Designing a Minibinder for a Nautilia Transporter

How does a small helical protein hold on to a surface where greasy side chains, exposed backbone and charges of both signs lie close together? Burying hydrocarbon is generally favorable, but a polar group that gives up its water needs a new partner. That is the problem posed by this site on a transporter from Nautilia, whose sequence here may be just one domain of the protein.

Target sequence: MNKLIGEITDIQSLERLNLIKCKVGSQTVNVLMLEMNIDMKPGKKAELLIKPTAVSISGERCSFENSLRGQISEINKGEILSSITVDVEGFEIECIMLSEYDNFEKNVFVMFKANDVAIGKVFE

Starting binder: SLKRLTIPELRILIEDAKFAIYVLKLERAEVPDGDKEEKKYYDDQIEDVKSKLKEIEEEFKKRLKEEANQ

Folding the sequences together gives this model.
């Protein structure tokens, strides 16, 4: 499970549907989630959780709701699957992908959907 | 209330509620055995999300049935 720490900057709600924006360093993470019985407010820090299997990488930005600039720090190549680790704002993000996708420059975008992000803990 | 949400929005909430339960269970599993208060916090959150999921699933089924009867 990938973990990032972000600061909640905005919460937009329609009934039980929440769009939460979190600042991670200089970048923004969008979270689309069910309203929970947790006291979330702008200014609080939160744990952001993303499955390694839900992360894609690209040399260019696409229309993903989350597209974070980072640098590849490690590649563990298997026969079918590879694990690619990207440094994003001092956090290590693992992407699990097919091994045939192995031609990346060091600078990449880490991409995932807003509904693939969970909020774990919320801190003061 | 779920009345203002569309069918795609209800589908997203169902998927997110299931993911939230999974995450809450993982975090609960990391709680030290002696910390009963923190375990109860996660148990209460899981129960709350399960209750909300049930309500959302009922509304989703109702709207799919209404759409099929157009």
């Amino acid at each position: 499970m990938n973990k990032l720490i972000g600061e909640i900057t905005d919460i937009q709600s329609l009934e039980r549907l929440n769009l939460i924006k979190c600042k991670v360093g200089s970048q923004t993470v969008n979270v689309l989630m069910l309203e929970m019985n947790i006291d979330m407010k702008p200014g609080k820090k939160a744990e952001l959780l993303i499955k390694p299997t839900a992360v894609s990488i690209s040399g260019e930005r696409c229309s993903f709701e989350n597209s974070l600039r980072g640098q590849i720090s490690e590649i563990n190549k298997g026969e079918i699957l590879s694990s690619i680790t990207v440094d994003v704002e001092g956090f290590e993000i693992e992407c699990i992908m097919l091994s045939e996708y192995d031609n990346f420059e060091k600078n990449v975008f880490v991409m995932f959907k807003a509904n693939d992000v969970a909020i774990g803990k919320v801190f003061e | 209330s779920l009345k203002r949400l569309t069918i795609p929005e209800l589908r997203i909430l169902i998927e997110d509620a299931k993911f939230a339960i999974y995450v809450l269970k993982l975090e609960r599993a990391e709680v030290p055995d002696g910390d009963k208060e923190e375990k109860k916090y996660y148990d209460d959150q899981i129960e709350d999300v399960k209750s909300k999921l049930k309500e959302i699933e009922e509304e989703f089924k109702k709207r799919l049935k209404e759409e099929a009867n157009q």

All structures and binding effects here are computed predictions, and experiments might show something different.

The 70-residue binder starts with its N-terminal loop hydrogen-bonded to target Glu15. Its first helix crosses the target's Leu17, Leu32, Leu34 and Leu49, all on strands, while its second meets the target loops carrying Arg16 and Asn37. Every swap is made in the binder, and each design is built on and compared with the best so far, called the baseline.

Problem: What happens with E27D in the first helix and E55K in the second?

Solution: The pair is predicted to weaken binding, and the baseline stays. Binder Glu27 lies near the like charge of target Glu47, and aspartate keeps that charge. Binder Glu55 forms a salt bridge with target Arg16, which lysine could repel. The variant cannot be placed reliably, so this reading is tentative.

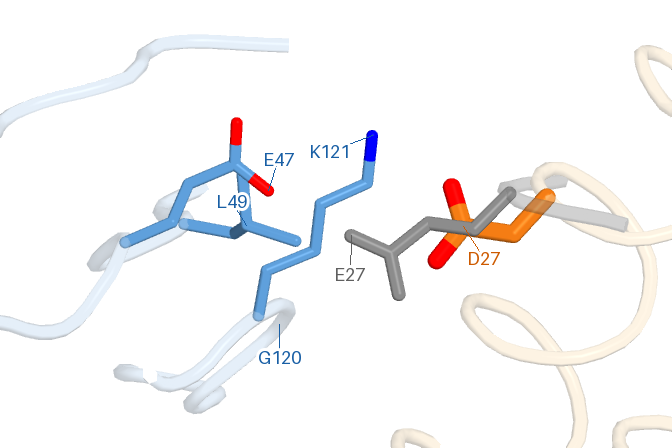
The E27D swap, with the old side chain in gray, the new one in orange, and target Glu47, Leu49, Gly120 and Lys121 in blue. These views use one predicted model apiece and draw its polar contacts as dashes; the discussion ignores those that don't recur across predictions.

Problem: How does the first helix take L13E together with F19M?

Solution: The modelled interface deteriorates sharply, and neither swap is kept. In the baseline, binder Leu13 rests against target Arg16, Leu17 and Leu34, and binder Phe19 against target Lys51, Val117 and Ala118. Putting a charge among leucines and losing a broad ring could both be costly, but no dependable structure emerges to show it.

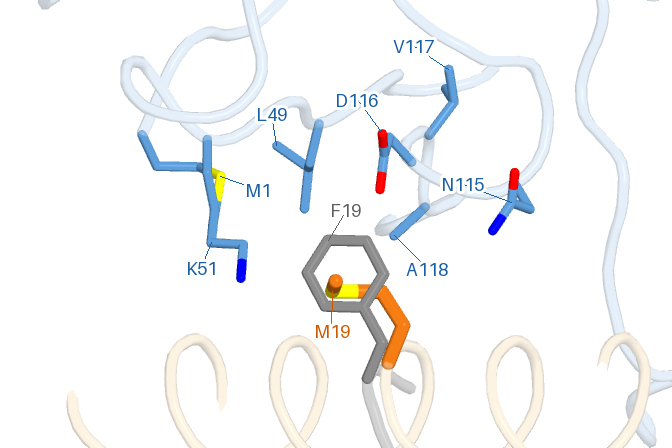
F19M, with the variant laid onto the earlier pose, among target residues including Lys51, Val117 and Ala118.

Problem: What follows from L2H in the N-terminal loop and Q45V in the second helix?

Solution: This design is inferior by the score and is set aside. Binder Val45 touches target Ile38, where glutamine had a hydrogen bond to the backbone of target Asn37. Despite some new packing elsewhere, the binder's first three residues all lose their hydrogen bonds to target Glu15. Either loss may contribute.

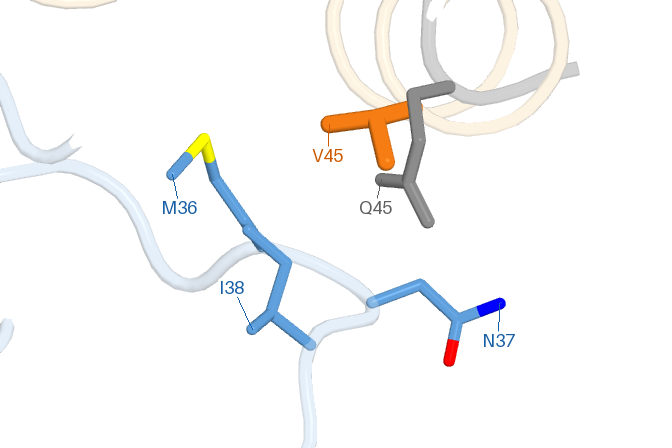
Q45V beside target Met36, Asn37 and Ile38.

Problem: What does a lone charge reversal, E15K in the binder's first helix, do?

Solution: Predicted binding is essentially unchanged, so the baseline stands. The binder's glutamate only grazes target Asn115, whereas lysine forms a salt bridge with target Asp116. Binder Tyr22 also gains contact with target Lys51. Perhaps the new ion pair only just repays the cost of shedding water and fixing a flexible side chain.

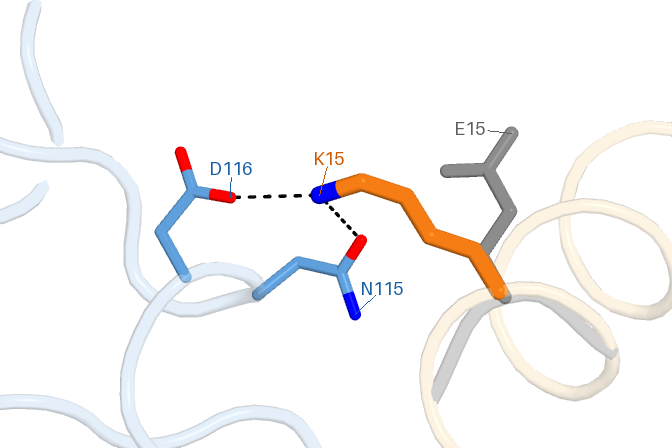
E15K near target Asn115 and Asp116.

Problem: Suppose the loop takes R4Q and the second helix K52E. What then?

Solution: Together they are predicted to diminish binding, and both are dropped. Binder Arg4 lies against target Leu14 and Glu15, while binder Lys52 rests on target Leu34 and hydrogen-bonds to the backbone of target Glu35. Both swaps remove positive charge near target acids, a possible cause, though the variant's position is uncertain.

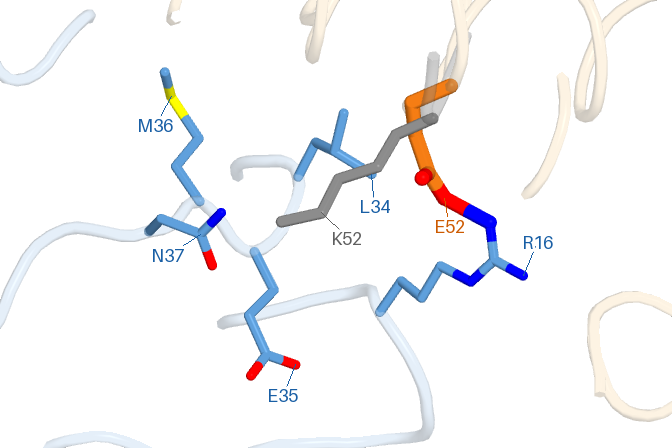
K52E with target Arg16, Leu34, Glu35, Met36 and Asn37.

Problem: What comes of E27Y, an aromatic ring in place of an acid late in the first helix?

Solution: The swap is predicted to strengthen binding, and this design becomes the baseline. Binder Glu27 touched target Gly120 but sat close to the negative charge of target Glu47. Tyrosine hydrogen-bonds to that same acid and lies against target Leu49, Gly120 and Lys121. It probably helps both by removing repulsion and by covering more surface.

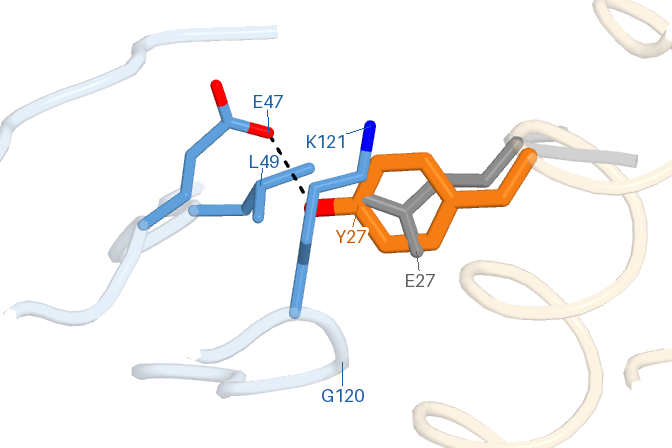
E27Y beside target Glu47, Leu49, Gly120 and Lys121.

Problem: How do L2N in the loop and Y27V in the first helix fare?

Solution: They are predicted to weaken binding greatly, so the baseline holds. Binder Val27 hardly reaches target Leu49 and has no hydroxyl for target Glu47. Binder Asn2 gives up leucine's contacts with target Glu15 and Arg16, and neighboring loop contacts go too. With two regions disturbed, neither swap can take all the blame.

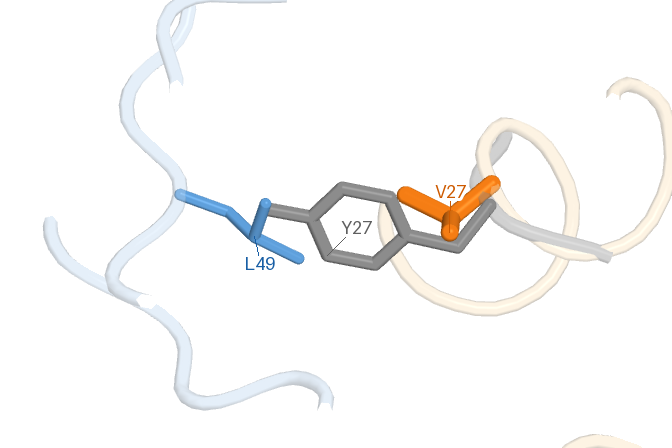
Y27V near target Leu49, with the old binder laid onto the new pose.

Problem: What is the effect of L2R in the loop with E55L in the second helix?

Solution: The modelled interface deteriorates, and the pair is discarded. Neither new side chain keeps a steady hold on the target. Leucine cannot replace the salt bridge from binder Glu55 to target Arg16, and the tip of the binder's loop again loses its hydrogen bonds to target Glu15.

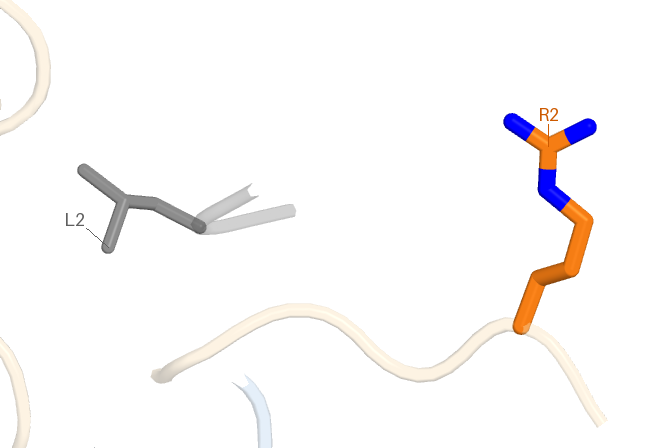
L2R, with the old binder laid onto the new pose and no target residue close enough to draw.

Problem: Does shortening a second-helix side chain through K52S matter?

Solution: By the score it makes little difference, and lysine stays. Binder Ser52 gives up the contacts with target Leu34 and the Glu35 backbone but hydrogen-bonds to target Arg16. The new interaction may roughly offset the old ones.

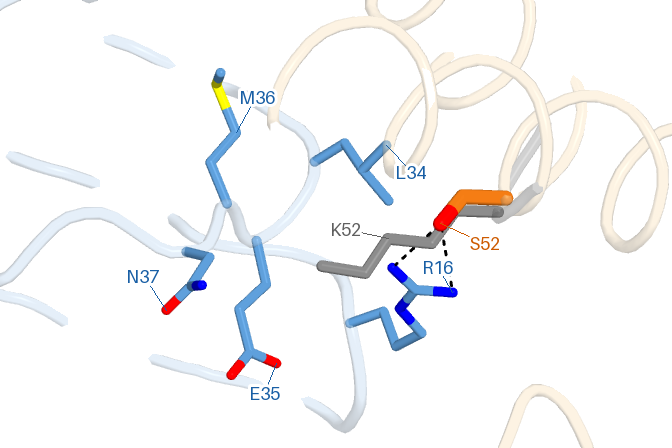
K52S among target Arg16, Leu34, Glu35, Met36 and Asn37.

Problem: What happens when the first helix receives both D16T and Y22E?

Solution: The modelled interface improves, and both swaps enter the baseline. Binder Thr16 keeps aspartate's contact with target Met33 and its hydrogen bond to the target's Leu34 backbone, and adds packing against target Asn115. Binder Glu22 trades tyrosine's packing on target Met1 and Lys51 for a salt bridge to that lysine, while binder Glu30 pairs with target Lys3. Easier burial of a neutral threonine and better charge matching are both plausible causes.

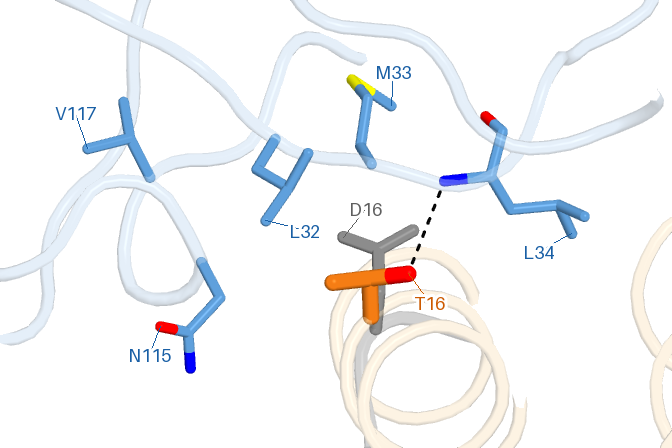
D16T with target Leu32, Met33, Leu34, Asn115 and Val117.

Problem: What should we expect from A17P and V23I, both within the first helix?

Solution: The design is far inferior by the score and goes no further. Binder Ile23 meets target Leu49 as valine did, and binder Pro17 makes fuller contact with target Leu34 than alanine. However, binder Ile12 leaves target Leu32 and binder Leu13 leaves target Arg16. Proline lacks the amide hydrogen that a helix uses, so distortion is a likely, though unisolated, cause.

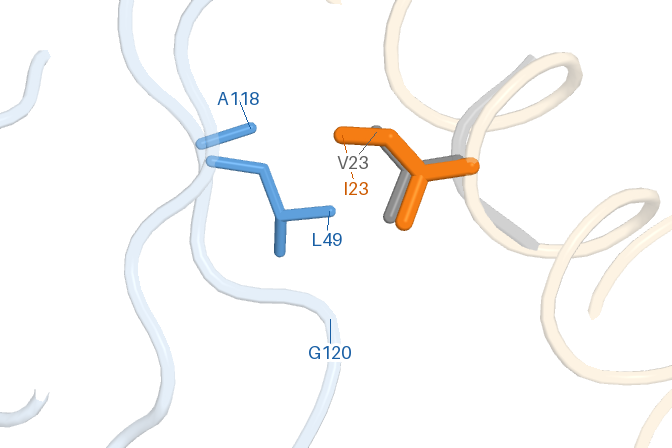
V23I beside target Leu49, Ala118 and Gly120.

Problem: How do two tyrosines fare, S1Y at the N-terminus and I56Y in the second helix?

Solution: They are predicted to diminish binding, leaving the baseline as it is. Binder Tyr56 settles on target Leu34, which isoleucine only brushed, and binder Val49 gains packing too. But binder Tyr1 loses serine's hydrogen bond to target Glu15, and binder Leu2 lets go of target Glu15 and Arg16. The added packing apparently cannot make up for the loosened loop.

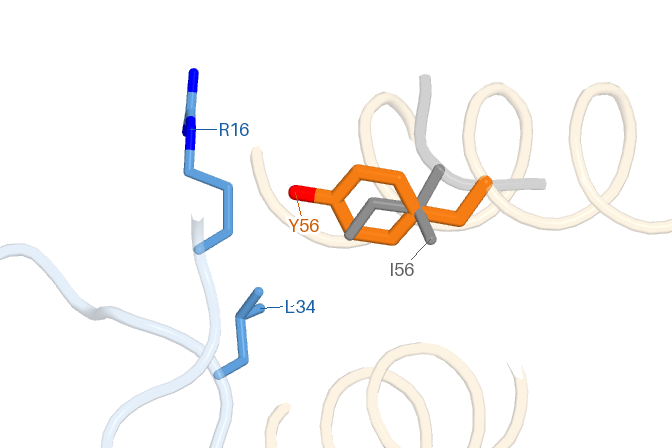
I56Y near target Arg16 and Leu34.

Problem: What do E22D and E30K do along the first helix?

Solution: The modelled interface deteriorates, and both glutamates remain. Binder Asp22, shorter by a methylene, scarcely reaches target Lys51, and that salt bridge disappears. Binder Lys30 puts a positive charge beside target Lys3, where glutamate had paired with it. Both reach and sign may matter here.

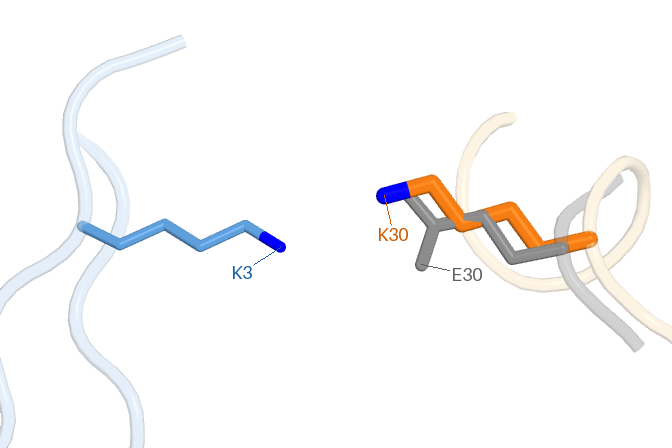
E30K next to target Lys3.

Problem: What if E15K returns to the first helix, now alongside E9D?

Solution: The combination is predicted to boost binding and becomes the baseline. Binder Asp9 touches target Leu17 as glutamate did. Binder Lys15, replacing a residue with no lasting contact, forms a salt bridge with target Asp116 and both packs against and hydrogen-bonds to target Asn115. Binder Leu5 and Val49 gain contacts as well. Since E15K alone was neutral in an earlier baseline, the gain could reflect E9D, the swaps adopted in between, or their interplay with lysine.

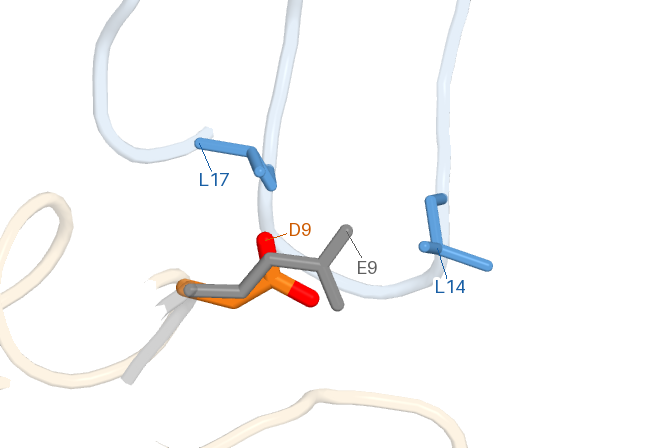
E9D beside target Leu14 and Leu17.

Problem: Where do Y27Q in the first helix and Y42E in the second lead?

Solution: The result is inferior by the score, and both tyrosines stay. Binder Gln27 touches target Gly120 and bonds to its backbone but lacks the ring's contacts with target Glu47, Leu49 and Lys121. The bridge from binder Glu30 to target Lys3 also goes. Binder Tyr42 only skimmed the target, and glutamate there makes no steady contact, so most of the visible loss lies around position 27.

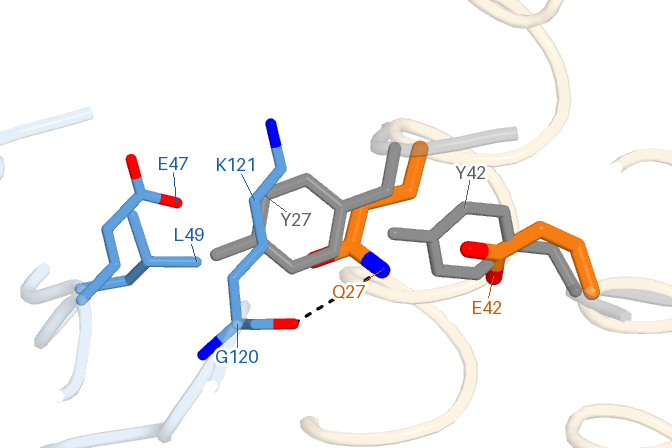
Y27Q and Y42E with target Glu47, Leu49, Gly120 and Lys121.

Problem: What happens if T16D and Y27E restore two of the first helix's original acids?

Solution: Binding is predicted to weaken markedly, and the baseline is retained. Binder Asp16 still bonds to the target's Leu34 backbone but loses target Asn115. Binder Glu27 finds the backbone of target Lys121, yet again faces the like charge of target Glu47. Binder Lys15 also loses its hydrogen bond to target Asn115. Repulsion and reduced packing probably add up.

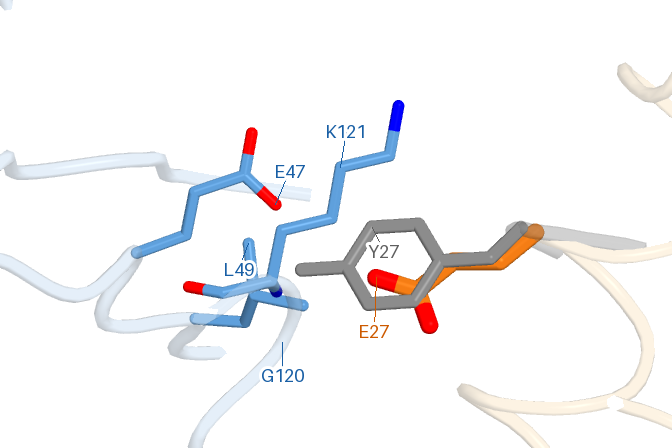
Y27E near target Glu47, Leu49, Gly120 and Lys121.

Problem: What does the loop swap L2R do by itself?

Solution: It is predicted to diminish binding, so leucine stays. Binder Arg2 loses the packing on target Arg16 and the backbone hydrogen bond to target Glu15, and binder Ser1, Lys3 and Arg4 lose contacts with it. Designs with histidine or asparagine here show the same loosening, so repulsion from target Arg16 cannot be the whole story. More likely, leucine helps seat the loop.

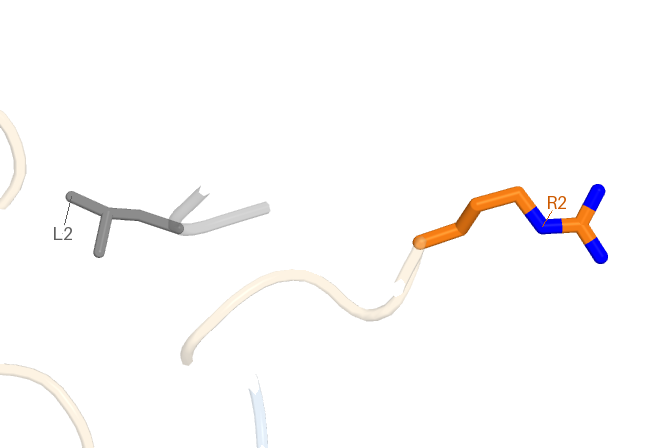
L2R, shown with the old binder laid onto the new pose, where no target residue is near enough to appear.

Problem: How does I12T in the first helix combine with Q45L in the second?

Solution: The modelled interface is about as good as before, and the baseline does not change. Binder Thr12 keeps target Leu32 but loses target Asn115. Binder Leu45 gives up a hydrogen bond to the target's Asn37 backbone while packing against that residue and target Ile38. Some contacts with target Met36 and the bridge to target Lys3 also vanish, so the contacts do not readily explain the tie.

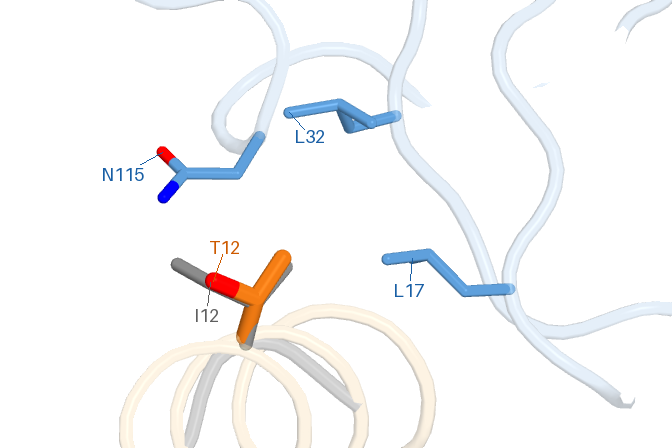
I12T beside target Leu17, Leu32 and Asn115.

Problem: What results from D9G with Y27Q, toward opposite ends of the first helix?

Solution: This design is inferior by the score and is not adopted. Binder Gly9 has no side chain to lay against target Leu17 and may make the helix less stable. Binder Gln27 makes only glancing contact where tyrosine packed and hydrogen-bonded, and binder Ile12 and Glu30 lose contacts too. Either swap could be responsible.

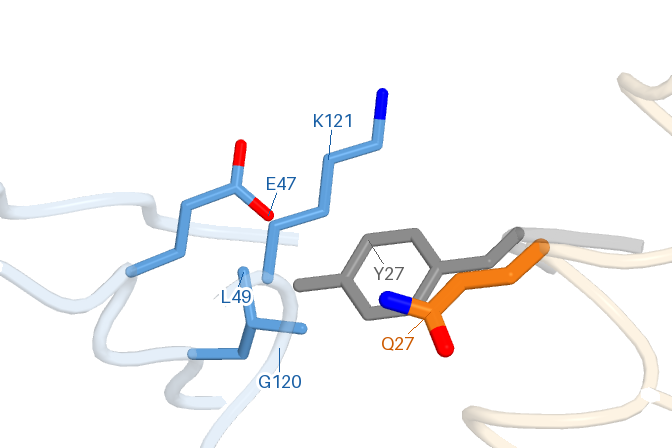
Y27Q among target Glu47, Leu49, Gly120 and Lys121.

The best design overall carries E9D, E15K, D16T, Y22E and E27Y, and it is far superior to the starting binder by the score.

Final binder: SLKRLTIPDLRILIKTAKFAIEVLKLYRAEVPDGDKEEKKYYDDQIEDVKSKLKEIEEEFKKRLKEEANQ

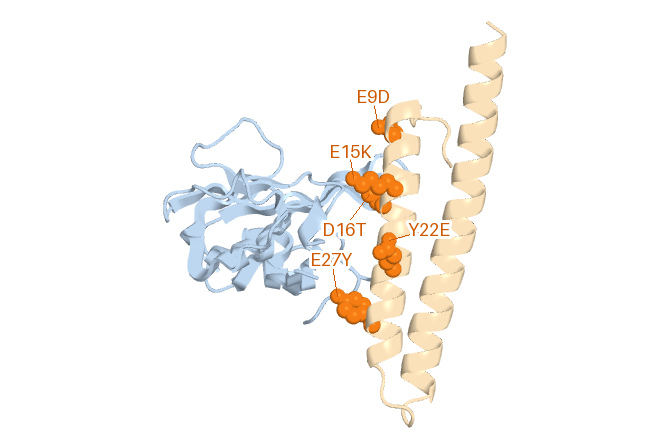
The whole final complex, with the target in pale blue, the binder in pale orange and the side chains that differ from the start as orange spheres.

What, then, does this target want? The predictions favor a first helix with a nonpolar face: binder Leu13 against target Leu17 and Leu34, and binder Phe19 and Val23 around target Leu49. They favor tyrosine at binder position 27, the one gain traced to a single swap, where it packs by target Leu49, Gly120 and Lys121 and hydrogen-bonds to target Glu47. They also favor leucine at binder position 2, which appears to hold the N-terminal loop against target Glu15.

Around that core, on evidence from paired swaps, the predictions prefer a small neutral hydrogen-bonding residue at binder position 16 and complementary charges long enough to reach: binder Lys15 to target Asp116, binder Glu22 to target Lys51, binder Glu30 to target Lys3, and binder Glu55 to target Arg16. Binder positions 12, 45 and 52 tolerate some change. The predictions disfavor an acid facing target Glu47, a base facing target Lys3 or Arg16, a charge in place of binder Leu13, proline or glycine in the first helix, and swaps that unseat the N-terminal loop.